The starting design was a helical minibinder of 75 residues, modelled against a largely helical face of a GYD domain-containing protein from Acidimicrobiales. All structures and outcomes described here were computed, and none was measured in an experiment.

Target sequence: MPKAVMFGKYSTEAWKGAVEQGATARETQVRALFESLGASLDGFYMLPGGDWDFMLMVDVPGADTLAAVKKAVSPTGAVVAQDTRVIMTAAEFDASGSGSYNAPNG

Starting design: MSRERKRRIAEDIARTLLRFFKGDGFDEEVAEGGELAEAVEELADRVFEVIEERGPEAAAEKMPILAEVVRRHRQ

The two are predicted to dock like this:
């Protein structure tokens, strides 16, 4: 199952919600969103510095799942910017070019 | 479980998740029929596909918030 990292930036309203509810509550909801789409949240991190507010790592069945998340969340206004990257392990990178990429090495 | 009930579960999951992220004004904005309403419908379609493929337990019962949604639809 492909792995991705997503950096995101909260709106002012979502940031207030993250503080009031707690970041743990936010992580629970993000996990529920990904799991409802057949994905798995590997980690969720608050970023105290830089331009991004959070970073997450997720295993997804495909790029269409990442698109579905973006389409679902963007109209809520909670995430005003994001940068999502497909990532691979070093071993997966070494194996690429033999013609197949099905899932990360476990 | 019937296809119709699975569809209603998927819709309720989608609303539950996006209500959390939107916060205040969710119900009003969805009633207006704009981008947020379309997002709820599209997310529900995707969740429905997961429920059809894997069953509602795989999509819902491991997460407390989603388990509550499934519980409400057992009747």
């Amino acid at each position: 199952m492909p792995k991705a990292v997503m950096f995101g930036k909260y709106s002012t309203e979502a940031w207030k919600g993250a503080v009031e509810q707690g970041a743990t509550a936010r992580e629970t909801q993000v996990r529920a969103l990904f799991e409802s789409l057949g994905a798995s949240l590997d980690g969720f991190y608050m970023l105290p510095g830089g331009d991004w507010d959070f970073m997450l790592m997720v295993d997804v069945p495909g790029a269409d799942t990442l698109a579905a998340v973006k389409k679902a969340v963007s109209p809520t206004g909670a995430v005003v910017a994001q940068d999502t990257r497909v990532i691979m392990t070093a071993a997966e990178f070494d194996a690429s070019g033999s013609g197949s990429y099905n899932a990360p090495n476990g | 479980m019937s296809r119709e009930r699975k569809r209603r579960i998927a819709e309720d999951i989608a609303r539950t998740l996006l209500r959390f992220f939107k916060g205040d004004g969710f119900d009003e904005e969805v009633a207006e029929g704009g981008e947020l309403a379309e997002a709820v419908e599209e997310l529900a379609d995707r969740v429905f596909e997961v429920i059809e493929e894997r069953g509602p337990e795989a999509a819902a019962e491991k997460m407390p918030i989603l388990a509550e949604v499934v519980r409400r639809h057992r009747q």

The binder rested mainly on its first and third helices. From helix 1, Leu17, Leu18, Phe20, Phe21 and Lys22 covered a target surface that included Gln29, Ala32, Leu33, Ala72 and Thr76. From helix 3, Leu36, Ala39, Leu43, Val47 and Val50 followed a strip running from the target's Pro75 to its Ser36 and Leu37, while Glu42 and Arg46 formed salt bridges with the target's Lys71 and Asp64, respectively. Farther along the binder, Met63 and Leu66 lay against the target's Ala32. Each trial mutated the running best, initially this design, and was compared with it.

The first trial changed Phe20 to Lys and Ala39 to Met, and the variant ranked far lower. The binder's Phe20 had lain against the target's Gln21, Arg26 and Gln29, and its Ala39 against Ala72 and Pro75. The variant could not be placed reliably. A positive charge near the target's Arg26 or crowding near its Pro75 could each have been responsible.

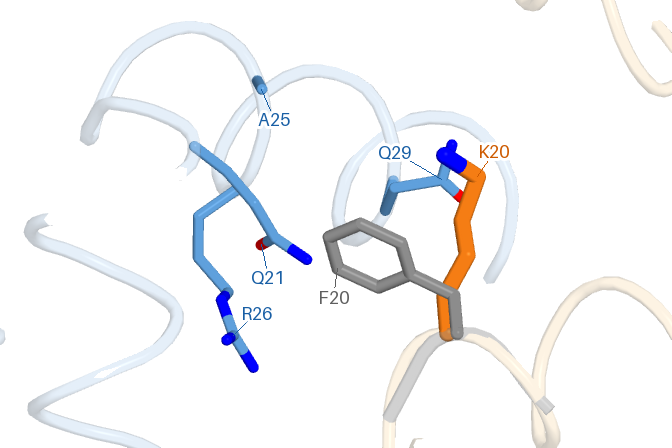
Phe20 to Lys, overlaid on the earlier pose near target Gln21, Arg26 and Gln29, with the old side chain gray, the new one orange and target residues blue. In every panel, a dashed line is a polar contact in that particular model; the description keeps to bonds found in a majority of the models.

Trial 2, Phe21 to Asp with Ala39 to Ile, was predicted to bind much worse and yielded no dependable pose. Phe21, on binder helix 1, had filled the space among the target's Gln29, Val30, Leu33 and Thr76. Burying a carboxylate there would probably be costly, although the branched isoleucine on helix 3 may also have interfered.

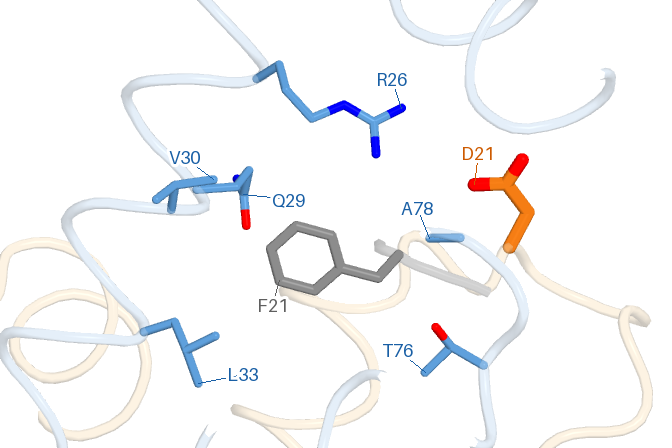
Phe21 to Asp, overlaid on the earlier pose near target Val30, Leu33 and Thr76.

In trial 3, Leu18 to Tyr and Leu36 to Ile lowered predicted affinity sharply. Both binder leucines had touched the target's Thr76, with Leu18 also reaching Ala72 and Leu36 reaching Pro75. The variant's position on the target was uncertain, and the effect of the added ring could not be separated from that of the altered branching.

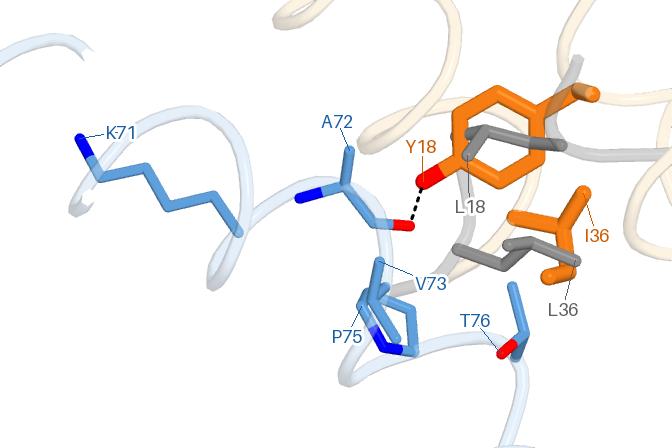
Leu18 to Tyr and Leu36 to Ile near target Ala72, Pro75 and Thr76.

Trial 4 changed Phe21 to His alone, which was expected to hurt binding. Histidine kept the contact with the target's Thr76 but lost Gln29, Val30 and Leu33. The smaller, more polar ring seemed a poor match for this mostly hydrophobic patch.

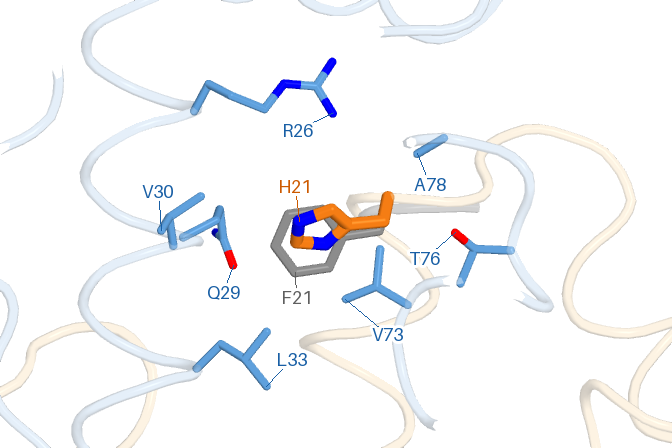
Phe21 to His among target Gln29, Val30, Leu33 and Thr76.

With Leu17 to Gln in trial 5, the ranking was about the same. The leucine, on binder helix 1, had rested on the target's Ala32 and Leu33. Glutamine still touched Leu33 and formed hydrogen bonds to Ser36 and the backbone of Ala32, which perhaps compensated for the lost hydrophobic surface. The mutation was not kept.

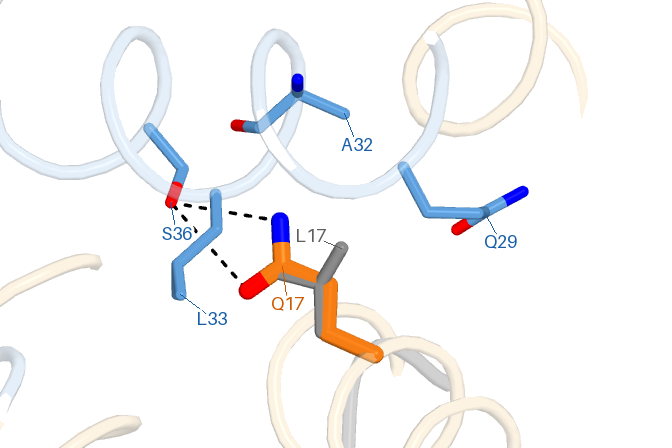
Leu17 to Gln beside target Ala32, Leu33 and Ser36.

Trial 6, Arg46 to Lys, left predicted affinity essentially unchanged. On binder helix 3, lysine retained the target's Leu37 but lost Ala68 and the salt bridge to Asp64. Small shifts elsewhere included the binder's Phe20 leaving the target's Gln21 and Arg26, and its Phe21 reaching Ala78. The salt bridge thus appeared dispensable, though arginine stayed in the running best.

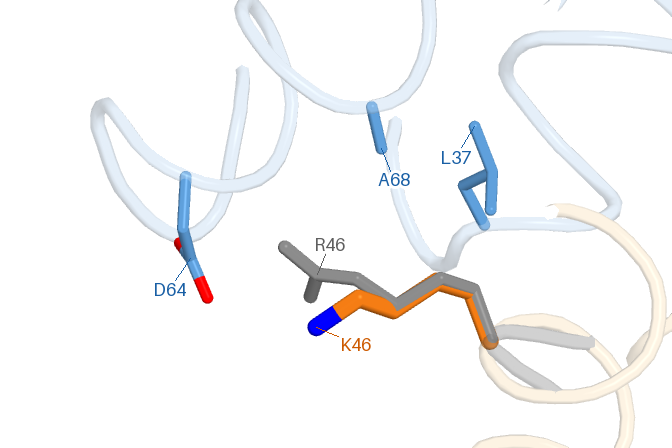
Arg46 to Lys near target Leu37, Asp64 and Ala68.

Leu18 to Phe, in trial 7, was predicted to destabilize the complex severely. No trustworthy pose remained to show what replaced the leucine's contacts with the target's Ala72 and Thr76. Taken with the earlier tyrosine variant, this suggested that the space suited a flexible aliphatic side chain better than a rigid ring.

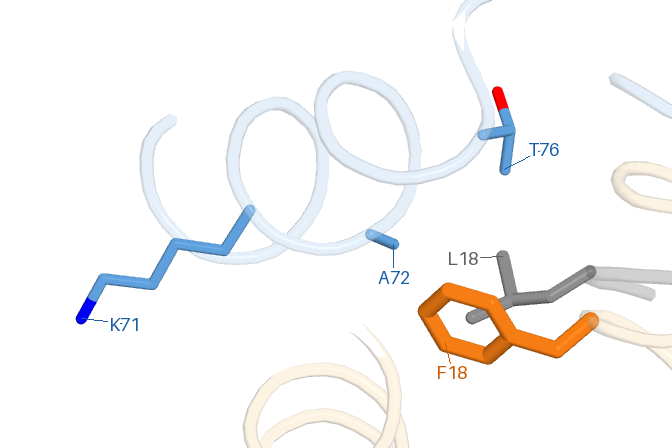
Leu18 to Phe near target Lys71, Ala72 and Thr76.

Trial 8 combined Lys22 to Asp with Arg46 to Ala and ranked far below the running best. The binder's Lys22 had leaned on the target's Thr76, and its Arg46 had spanned Leu37, Asp64 and Ala68. Both mutations shortened a long side chain and removed a positive charge, but the variant docked too uncertainly to show which mattered.

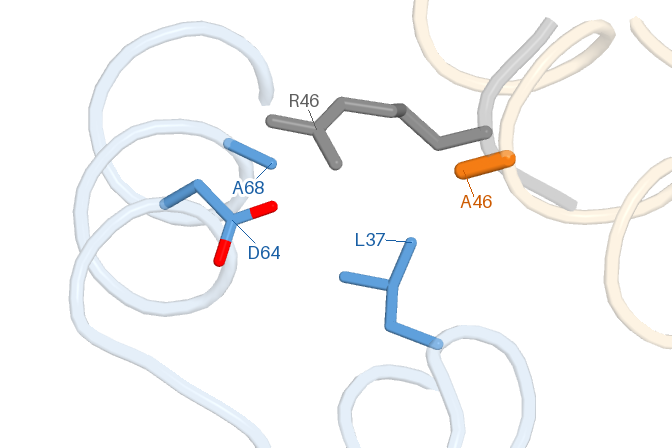
Arg46 to Ala, overlaid on the earlier pose near target Leu37, Asp64 and Ala68.

In trial 9, Leu17 to Trp and Phe21 to Thr were together expected to hurt binding greatly, and the model settled on no clear arrangement. These helix 1 residues had both touched the target's Leu33. Tryptophan may have been too large against the target's Ala32, or threonine too small to reach its Val30.

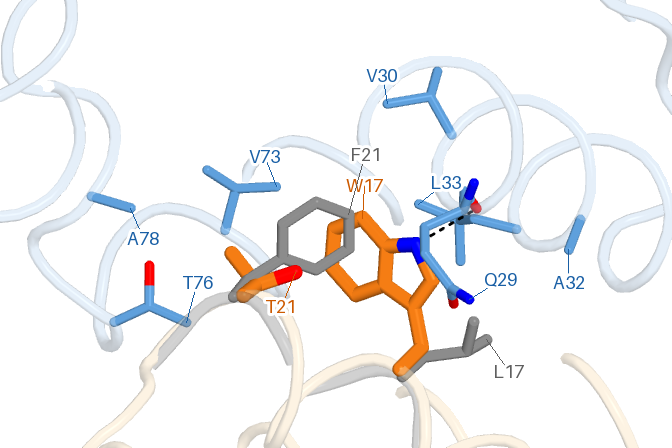
Leu17 to Trp and Phe21 to Thr around target Val30, Ala32 and Leu33.

Trial 10 changed only Lys22 to Asn, and predicted affinity was much lower. The lysine's contact with the target's Thr76 hardly explained so large an effect, and the variant had no reliable pose to inspect. Its length or charge may have mattered, since both asparagine and the earlier aspartate were shorter and not positive.

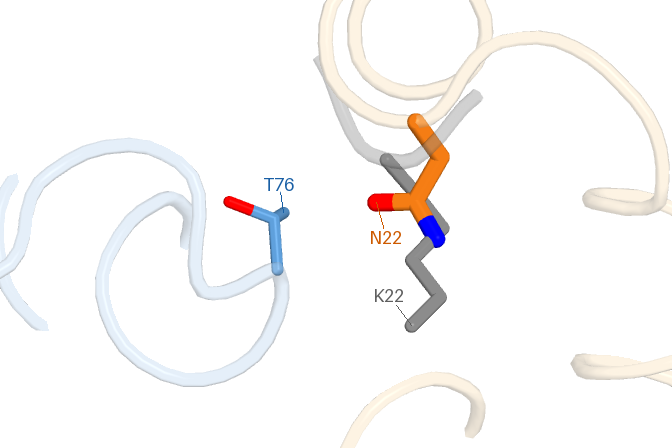
Lys22 to Asn beside target Thr76.

Phe21 to Tyr, in trial 11, was predicted to bind worse. The ring kept the target's Leu33 and Thr76 but exchanged Gln29 and Val30 for Val73 and Ala78. The hydroxyl presumably displaced it, consistent with the preference for a wholly nonpolar ring suggested by histidine.

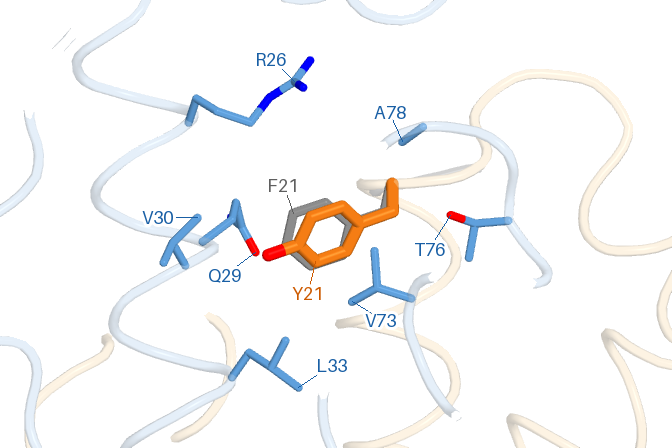
Phe21 to Tyr among target Val30, Leu33, Val73 and Ala78.

Trial 12 paired Glu32 to Arg with Ala58 to Glu and ranked higher. These positions, on binder helices 2 and 4, made no persistent contact with the target before or after, although the binder's Met63 newly reached the target's Ser36. The contacts left the gain largely unexplained, and neither mutation could be credited alone. The pair entered the running best.

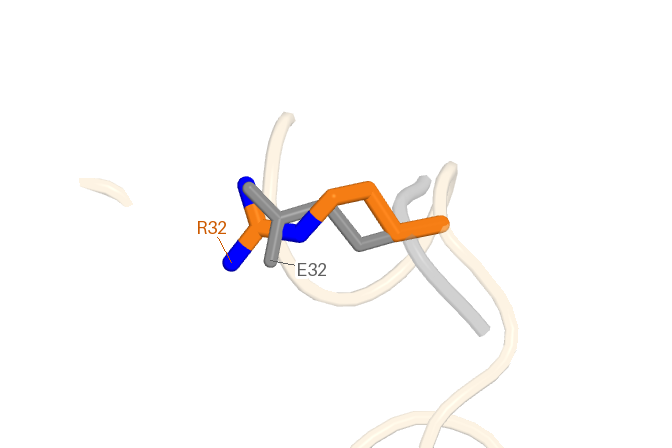
Glu32 to Arg, with no target residue near enough to be drawn.

In trial 13, Lys62 to Phe and Met63 to Phe were predicted to destabilize the complex strongly. In this binder loop, Lys62 had only grazed the target's Glu35, while Met63 now lay on Glu35 and Ser36. No credible pose emerged. Adjacent aromatic rings may have fitted this polar edge badly or distorted the loop.

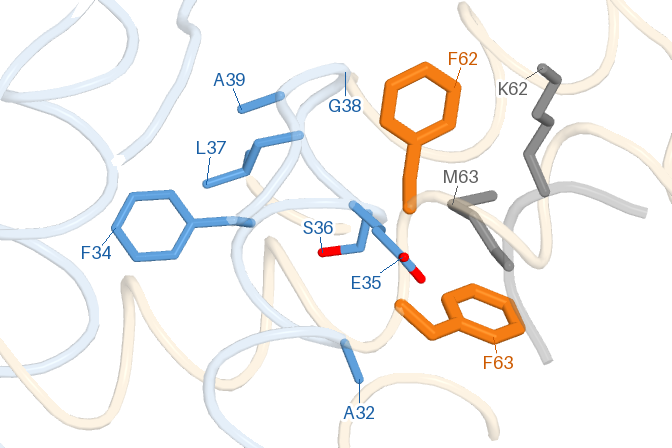
Lys62 to Phe and Met63 to Phe, overlaid on the earlier pose near target Ala32, Glu35 and Ser36.

Trial 14, Met63 to Asn, was predicted to bind better. Where methionine had simply rested on the target's Glu35 and Ser36, asparagine sat against Ala32 and formed a hydrogen bond to Glu35. The binder's Leu66 also gained the target's Ala32 and Glu35, and its Val50 gained Gly38. A compact hydrogen-bond donor apparently suited the acidic neighbour and let the surrounding residues settle closer. Asn63 was carried forward.

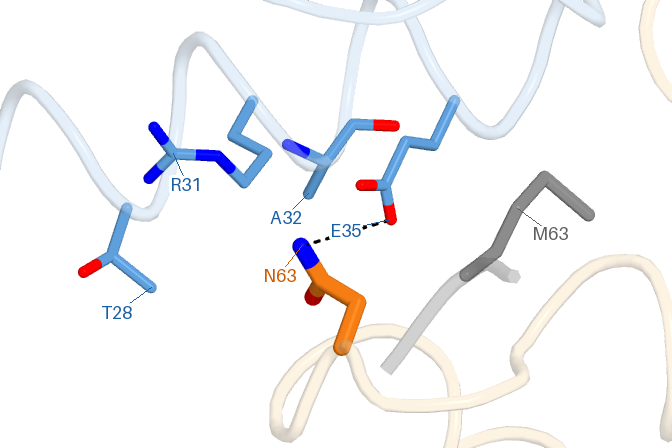
Met63 to Asn, with the old binder overlaid on the new pose near target Ala32 and Glu35.

Glu29 to Asp, in trial 15, made little difference to predicted affinity. The glutamate on binder helix 2 had just brushed the target's Pro75, and the shorter aspartate had no lasting contact. There was probably little to lose, and the running best stood.

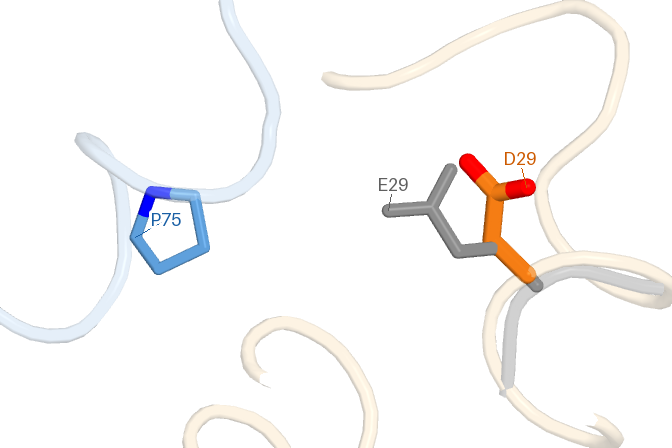
Glu29 to Asp near target Pro75.

Trial 16, Arg54 to Ala, ranked level with the running best. It removed a marginal contact between binder helix 3 and the target's Gly38, while the binder's Asn63 gained a hydrogen bond to the backbone of the target's Thr28. Neither change seemed to count for much, and the mutation was not adopted.

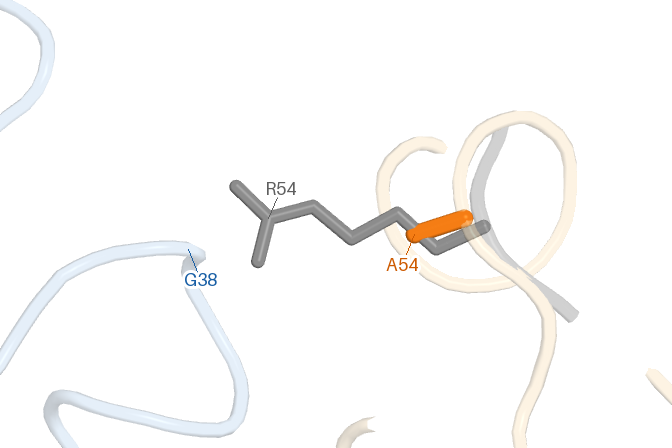
Arg54 to Ala near target Gly38.

In trial 17, Ala60 to Phe was predicted to stabilize the complex. Alanine on binder helix 4 had made no regular contact with the target, whereas phenylalanine reached its Ser36. The binder's Ala39 and Asn63 also gained packing against the target's Ala72 and Glu35, respectively, although Val50 lost Gly38. The ring plausibly filled vacant space at the rim of the interface, and the variant became the running best.

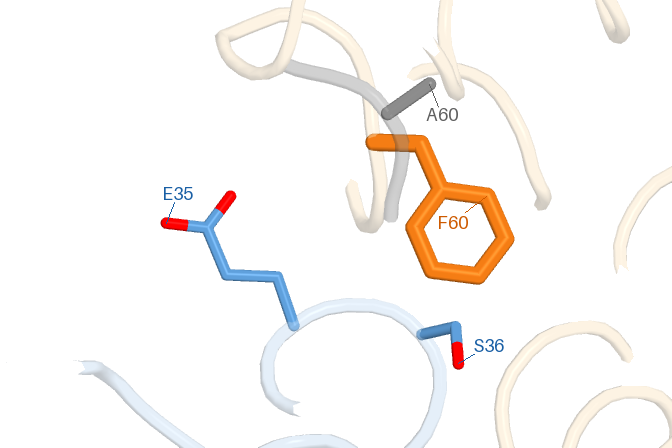
Ala60 to Phe beside target Glu35 and Ser36.

Trial 18 reverted Asn63 to Met, and predicted affinity was lower. Methionine touched the target's Arg31 and Ala32 but lost the packing and hydrogen bond with Glu35, and the binder's Ile65 came away from the target's Gln29. This supported the value of a small polar residue here even with Phe60 present, so asparagine remained.

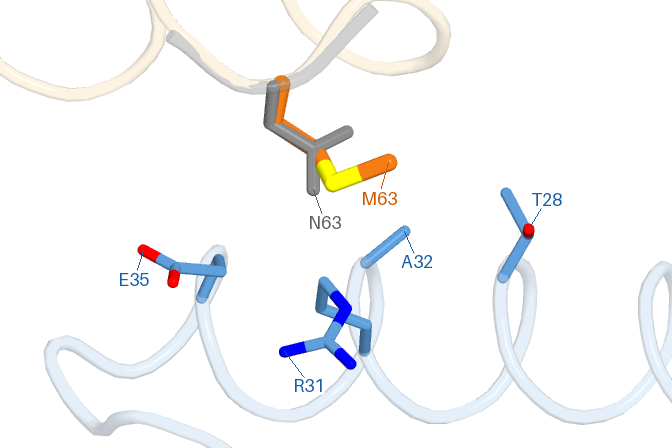
Asn63 to Met near target Arg31, Ala32 and Glu35.

The best design overall was that of trial 17, carrying Glu32 to Arg, Ala58 to Glu, Ala60 to Phe and Met63 to Asn. It ranked far higher than the starting design, and its interface was predicted with confidence.

Final design: MSRERKRRIAEDIARTLLRFFKGDGFDEEVARGGELAEAVEELADRVFEVIEERGPEEAFEKNPILAEVVRRHRQ

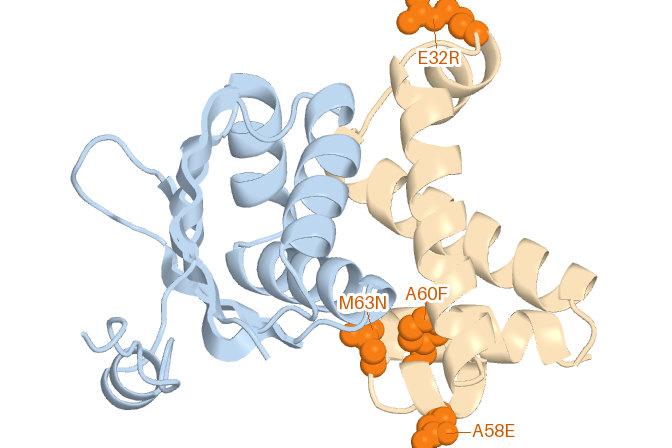
The whole final complex, with the target pale blue, the binder pale orange and the side chains that differ from the start as orange spheres.

The predictions favored preserving the hydrophobic core over the target's Val30, Leu33, Ala72 and Thr76. On the binder, this meant phenylalanine at position 21 and leucine at 18, with lysine retained at 22. Phe20, Leu36, Ala39 and Leu43 also carried the interface, but the first three were mutated only in pairs and Leu43 not at all, so their individual requirements remained open. Position 17 accepted leucine or a hydrogen-bonding glutamine, and position 46 accepted either long, basic side chain.

At the rim, the predictions favored an aromatic ring at binder position 60 against the target's Ser36, and a short hydrogen-bond donor at 63 facing its Glu35, with Ile65 and Leu66 covering its Ala32. The binder's Arg32 and Glu58 were favored as a pair, for reasons that remained unclear. The changes to avoid, by the same predictions, were a ring at binder position 18, polar groups at 21, short polar side chains at 22, and paired aromatic residues in the loop at 62 and 63.